Nanobody mutations against an ABM domain-containing protein

The site on this ABM domain-containing protein, from unclassified Acidobacteriota, posed a mixed chemical problem: acidic, basic and hydrophobic side chains lay close together across helices, strands and loops. A binder had to cover the nonpolar ones without stranding the charges. All structures and binding outcomes here were computed, not measured.

Target sequence: MIVVMNRITVTEGREQEFEETFKNRDRAVDEAPGFIEMKVLRPLEGRTYVVMTRWQTRAAFQEWTESQAFISAHRKQPQGLAEMRPTLEIYEVFTQ

Starting nanobody: EVQLVESGGGLVQAGGSLRLSCAASGFALSKYFNYWYRQAPGKEREWVAAITPSGKIYYADSVKGRFTISRDNSKNTVYLQMNSLKPEDTAVYYCNVLRFETGSEDDDYWGQGTQVTVSS

Predicted starting complex, target first:
Amino acid sequence: MIVVMNRITVTEGREQEFEETFKNRDRAVDEAPGFIEMKVLRPLEGRTYVVMTRWQTRAAFQEWTESQAFISAHRKQPQGLAEMRPTLEIYEVFTQ
Amino acid sequence: EVQLVESGGGLVQAGGSLRLSCAASGFALSKYFNYWYRQAPGKEREWVAAITPSGKIYYADSVKGRFTISRDNSKNTVYLQMNSLKPEDTAVYYCNVLRFETGSEDDDYWGQGTQVTVSS
């Protein structure tokens, strides 16, 4: 079981716009084979949000990133919502 | 020293064909998502086609059945074969490569573009 954390530093003053994007997102990932859950985390300090997903296997996550749904969704985002490219981290769950 | 160079654009009559090339240097294309985008005057840049690191291929609905993306790893080059061209395919075509690596410099590279003009 793996956890993927995508860290996104949102442009100052655009936090509400960013949050509304996720409130209105399509839910295509919910149907991806091996997907378990998604949580979007608001920072208590700073402006770095975390999009956390949990997957049965690393292969399931890779298959999602190479799916048409991911490619189509990743193609368009409003310009200027993030100050820099998101940072991706991948972890294996080693406890229950 | 990372470069993407598009070539193969030009003027062609409707119904004709063109083959675009995107030659990469400084890195191996096979480790990246490879995209073709296009931008017509006064319009937003739009996605056209993709080939993934594992070799999966996708197309925008507007070009499906007419355009073919391919990759030759030995030449480190991505191609876009464009058949049955229409005036609405007129645009600057861009090669883009993307790798989801973390922690430092952006692995999102763009070429300078090649013009495709389809006359009616």
């Amino acid at each position: 079981m793996i956890v993927v954390m995508n860290r996104i530093t949102v442009t100052e003053g655009r936090e509400q716009e960013f949050e509304e994007t996720f409130k209105n997102r399509d839910r295509a990932v919910d149907e991806a084979p091996g997907f378990i859950e998604m949580k979007v985390l608001r920072p208590l300090e700073g402006r770095t949000y975390v999009v956390m997903t949990r997957w049965q296997t690393r292969a399931a996550f890779q298959e999602w990133t190479e799916s048409q749904a991911f490619i189509s969704a990743h193609r368009k985002q409003p310009q200027g919502l993030a100050e820099m490219r998101p940072t991706l981290e991948i972890y294996e769950v080693f406890t229950q | 020293e990372v470069q993407l160079v598009e070539s193969g654009g030009g003027l062609v009559q409707a119904g004709g064909s063109l083959r675009l090339s995107c030659a990469a240097s400084g890195f191996a294309l096979s480790k990246y998502f490879n995209y073709w985008y296009r931008q017509a005057p006064g319009k937003e840049r739009e996605w056209v086609a993709a080939i993934t690191p594992s070799g999966k291929i996708y197309y925008a609905d507007s070009v499906k059945g007419r355009f073919t993306i391919s990759r030759d790893n030995s030449k480190n080059t991505v191609y876009l074969q464009m058949n049955s061209l229409k005036p609405e395919d007129t645009a600057v075509y861009y090669c883009n490569v993307l790798r989801f690596e973390t922690g430092s410099e952006d692995d999102d590279y763009w070429g300078q573009g090649t013009q495709v003009t389809v006359s009616s």

Numbering ran sequentially along each chain. Each design mutated the best binder so far, called the reference.

P to A at position 53, Y to V at 58 and D to S at 108 produced looser predicted binding than the starting reference. No reliable pose emerged. Binder Y58 had hydrogen-bonded to the target's E66 backbone and lain against Q68 and I71, a reach valine lacks. D108 had paired with target R85.

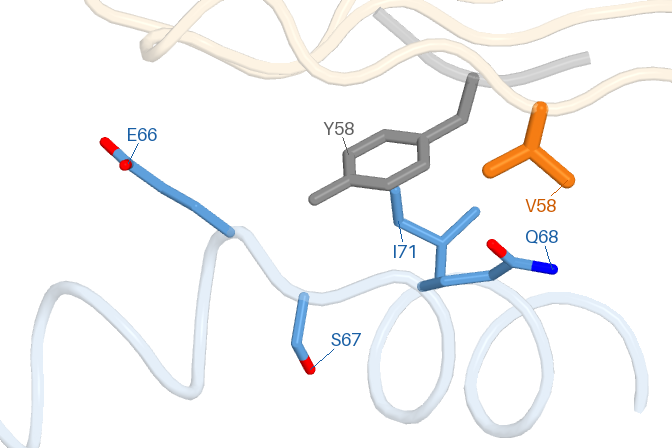
Y to V at position 58 near target E66, S67, Q68 and I71, with the old side chain gray, the new orange and target residues blue. The close-ups each come from a single predicted structure, whose polar contacts are dashed; the text counts only contacts that most of the models share.

Once F to L at position 33, P to N at 53 and D to Y at 108 were introduced, the modelled interaction weakened. The pose was uncertain, but losing the ring against target T65 and E66, or the charge facing R85, may have mattered.

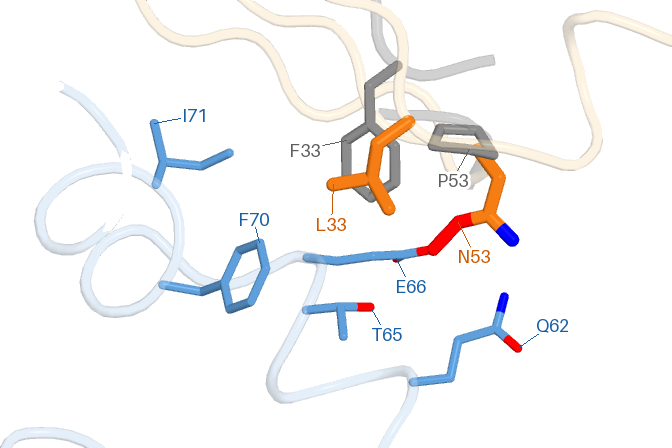
F to L at position 33 and P to N at 53, near target T65 and E66.

According to the prediction, the variant with K to R at position 56, F to P at 100 and T to V at 102 bound worse than the reference. It could not be placed reliably. Proline removed a CDR3 ring that had rested on target F70 and H74, a plausible cost.

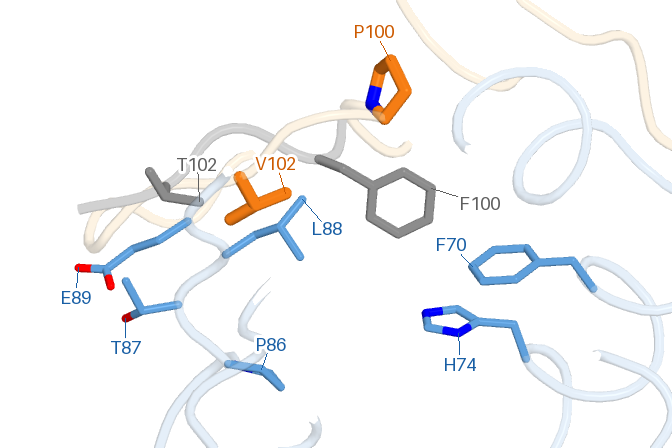
T to V at position 102 and F to P at 100, overlaid on the earlier pose near target F70, H74 and L88.

L to F at position 98, S to H at 104 and D to Y at 106 produced tighter predicted binding and became the reference. Binder D106 had paired with target R85. Tyrosine instead hydrogen-bonded to N6, covered P86 and L88, and bonded backbone to backbone with P86. H104 only grazed the target, F98 made no lasting contact, and binder D108 lost R85. Added packing may have outweighed the lost salt bridges.

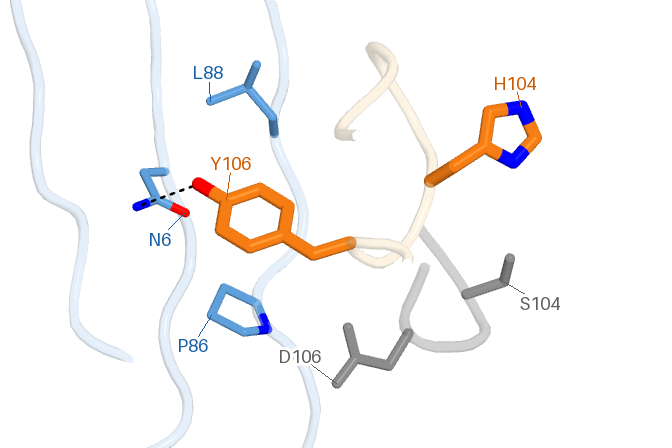
D to Y at position 106 and S to H at 104 near target N6, P86 and L88, with the old binder overlaid on the new pose.

With E to K at position 105, Y to V at 106 and D to S at 107, the modelled interaction weakened. The pose shifted, valine barely reached target P86 and L88, and binder G103 lost its backbone bond to L88. Removing acids beside target R85 may also have hurt.

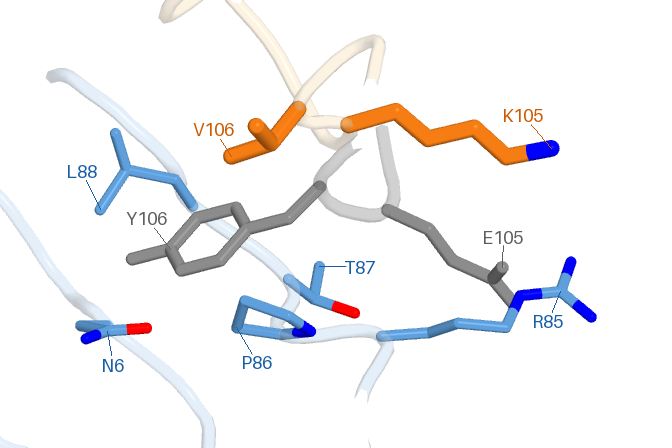
Y to V at position 106 and E to K at 105, near target N6, R85, P86 and L88.

The variant with A to E at position 50, S to K at 54 and K to Y at 56 was predicted to bind far worse, with no dependable pose. It removed the serine hydroxyl bonded to target E66 and the lysine paired with E63, and put a charge near hydrophobic I71.

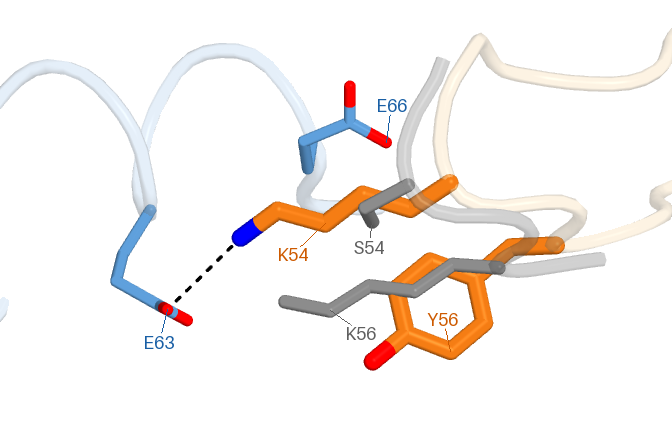
S to K at position 54 and K to Y at 56, near target E63 and E66.

Y to T at position 58, T to L at 102 and Y to L at 106 produced much looser predicted binding. The pose was unresolved. Both tyrosines had combined packing with hydrogen bonding, one at target E66 and the other at N6, so separate anchors probably suffered together.

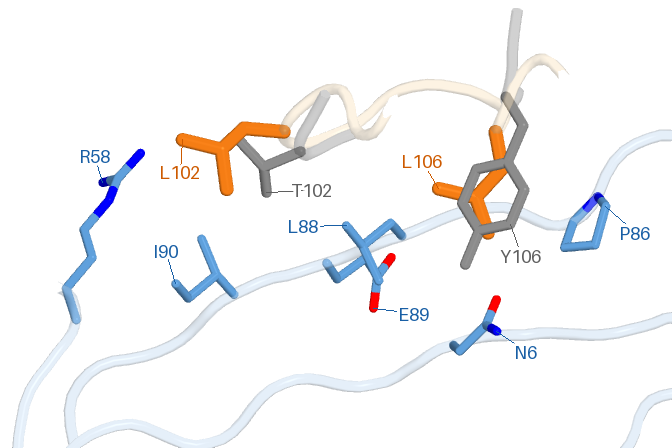
Y to L at position 106 and T to L at 102, near target N6, P86, L88 and I90.

Once F to N at position 100, T to V at 102 and Y to W at 106 were introduced, the modelled interaction weakened greatly, leaving no trustworthy pose. Binder F100 had sat among target F61, T65, F70 and L88, a largely nonpolar patch that asparagine would probably suit poorly.

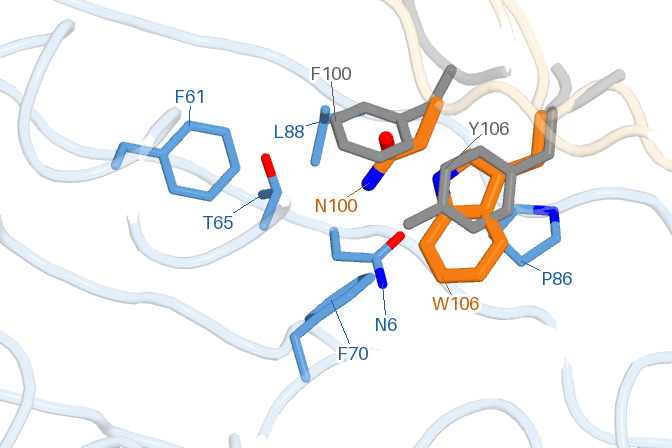
Y to W at position 106 and F to N at 100, near target N6, F61, F70 and L88.

According to the prediction, the variant with S to K at position 54 and Y to D at 106 bound about as well as the reference, which stayed. Aspartate kept the backbone bond to target P86 but lost N6 and L88. Lysine gained a salt bridge to target E63, perhaps compensating.

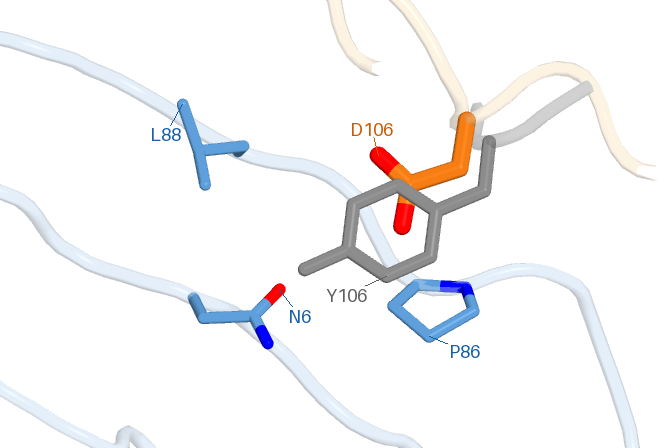
Y to D at position 106, near target N6, P86 and L88.

F to Q at position 33, S to M at 54 and K to R at 56 produced tighter predicted binding, and all were carried forward. Where phenylalanine had only packed, glutamine hydrogen-bonded to the target's T65 backbone and met F70. M54 traded a hydroxyl bond for packing on E66, and R56 kept the E63 salt bridge. Binder F98 settled onto target F70 and H74. Credit could not be divided.

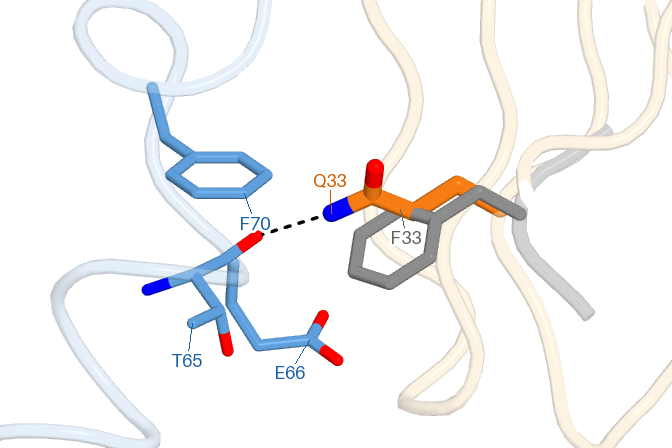
F to Q at position 33, near target T65, E66 and F70.

With P to R at position 53, E to P at 105 and D to E at 107, the modelled interaction was essentially unaltered, and the reference stayed. Contacts with target R85 faded and binder H104 lost its backbone bond to L88. A new bond from binder T102 to the target's I90 backbone may have offset this.

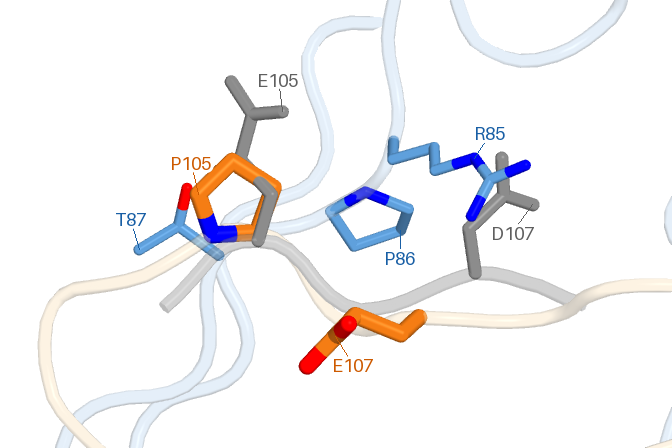
E to P at position 105 and D to E at 107, near target R85, P86 and T87.

The variant with Y to K at position 35, F to Y at 98 and D to L at 107 was predicted to bind worse. Y98 kept the packing on target F70 and H74, but lysine only brushed I71 and H74, and leucine could not pair with R85. Hydrogen bonds to target N6 and L88 also disappeared.

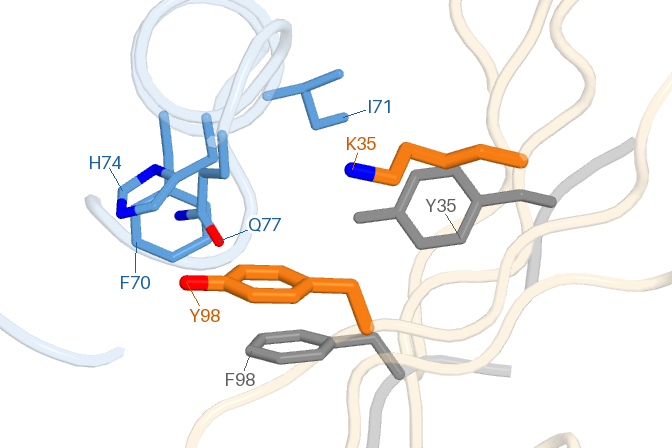
F to Y at position 98 and Y to K at 35, near target F70, I71 and H74.

Y to L at position 35, alone, produced tighter predicted binding and became the reference. Tyrosine had pressed against target I71 and H74, whereas leucine merely skimmed I71. Binder Y106 switched from target N6 to H74, and T102 reached F61. The smaller hydrophobic residue may have let CDR3 settle better.

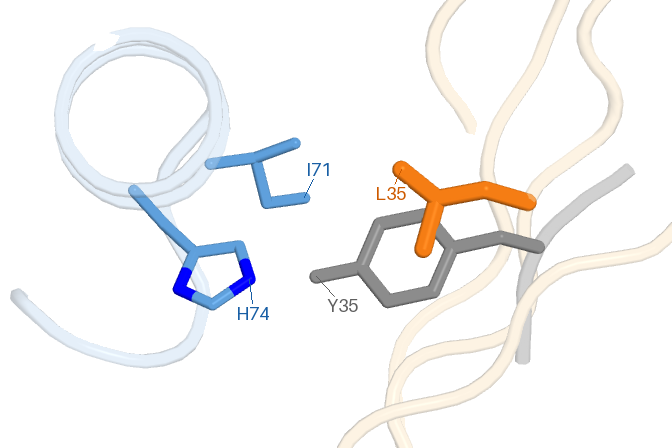
Y to L at position 35, near target I71 and H74.

Once L to Y at position 35, G to S at 55 and Y to P at 58 were introduced, the modelled interaction weakened sharply, without a credible pose. This undid the favorable leucine and removed the ring lying along target S67, Q68 and I71. Proline may also have distorted CDR2.

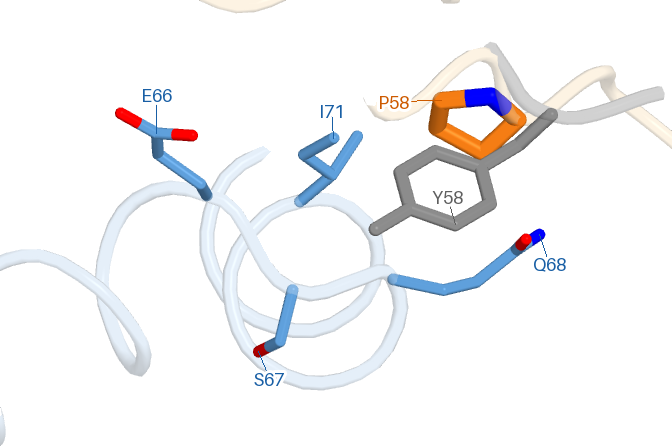
Y to P at position 58, near target E66, S67, Q68 and I71.

According to the prediction, the variant with G to Y at position 55, F to Y at 100 and T to Y at 102 bound worse. Y100 kept the same neighbors, Y102 added a hydrogen bond to target R58, and Y55 found no stable partner. The contacts did not explain the loss.

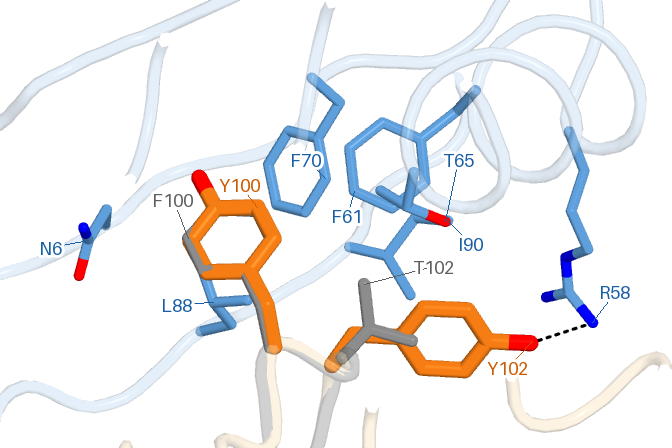
T to Y at position 102 and F to Y at 100, near target R58, F61, F70, L88 and I90.

Y to D at position 59 and Y to I at 109 produced tighter predicted binding, and both were kept. Position 59 still only grazed target Q68, while isoleucine gave up tyrosine's hydrogen bond and packing with R85. Binder E105 now paired with R85, although binder R99 also drew close, and Y106 returned to target N6. The benefit was probably indirect.

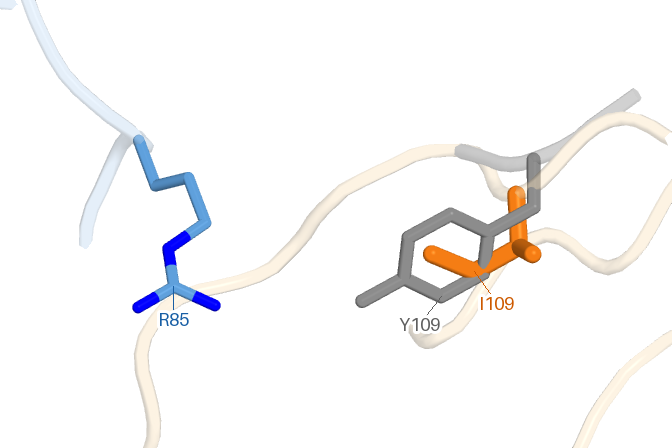
Y to I at position 109, near target R85.

With R to H at position 56, the modelled interaction persisted about unaltered, so arginine stayed. Histidine exchanged the salt bridge to target E63 for a hydrogen bond to E66, suggesting that either polar contact served.

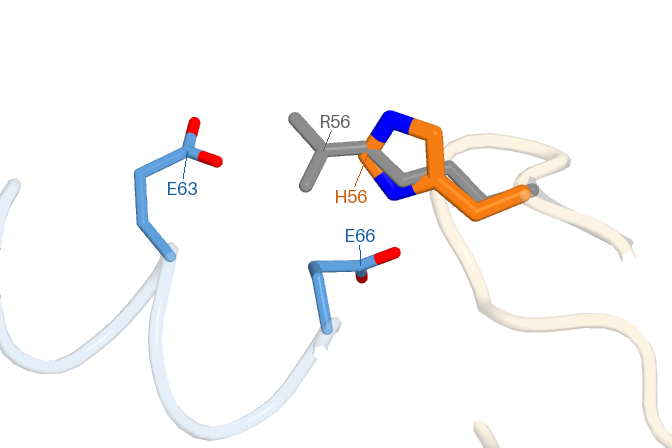
R to H at position 56, near target E63 and E66.

The variant with L to Y at position 35, F to I at 100 and Y to R at 106 was predicted to bind far worse. Tyrosine packed against target I71 again, but isoleucine lost T65 and F70, and arginine lost N6, T87 and L88. Binder H104's backbone bond to L88 also broke, suggesting a broadly loosened CDR3.

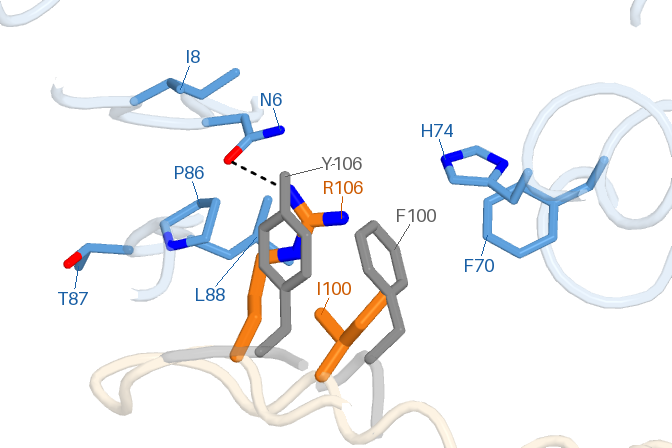
Y to R at position 106 and F to I at 100, near target N6, F70, P86 and L88.

The best design was the reference completed by D59 and I109. It had a confidently modelled interface and far better predicted binding than the start.

Final nanobody: EVQLVESGGGLVQAGGSLRLSCAASGFALSKYQNLWYRQAPGKEREWVAAITPMGRIYDADSVKGRFTISRDNSKNTVYLQMNSLKPEDTAVYYCNVFRFETGHEYDDIWGQGTQVTVSS

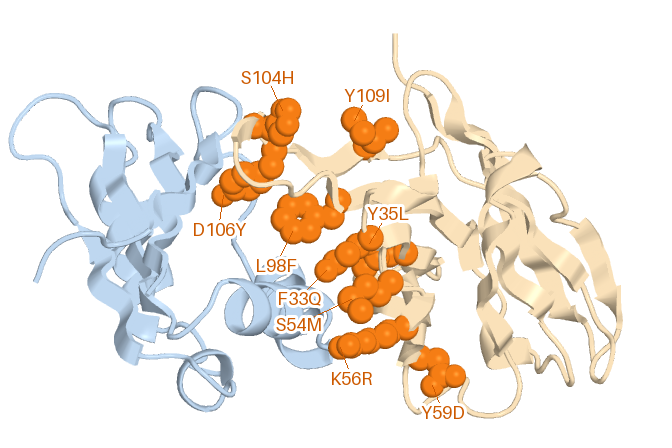
The final complex, with the target pale blue, the binder pale orange and side chains differing from the start as orange spheres.

The predictions favored aromatic and polar contacts along the target's helical face: binder F98 and F100 against target F70, Y58 along S67 to I71, and Q33 bonded to the T65 backbone. Around target E63 and E66, they favored hydrogen-bond donors at binder positions 52 and 56, the latter not necessarily charged.

They also favored CDR3 backbone bonds to target P86 and L88, with binder Y106 reaching N6 and acids at 105 and 107 facing R85. That tyrosine and those acids could be replaced without predicted loss in some combinations.

Leucine over tyrosine at binder position 35 was the only gain isolated to one mutation, and it came with less direct contact. The changes to avoid were restoring that bulk and replacing Y58 or F100, though every such replacement was tested alongside other mutations.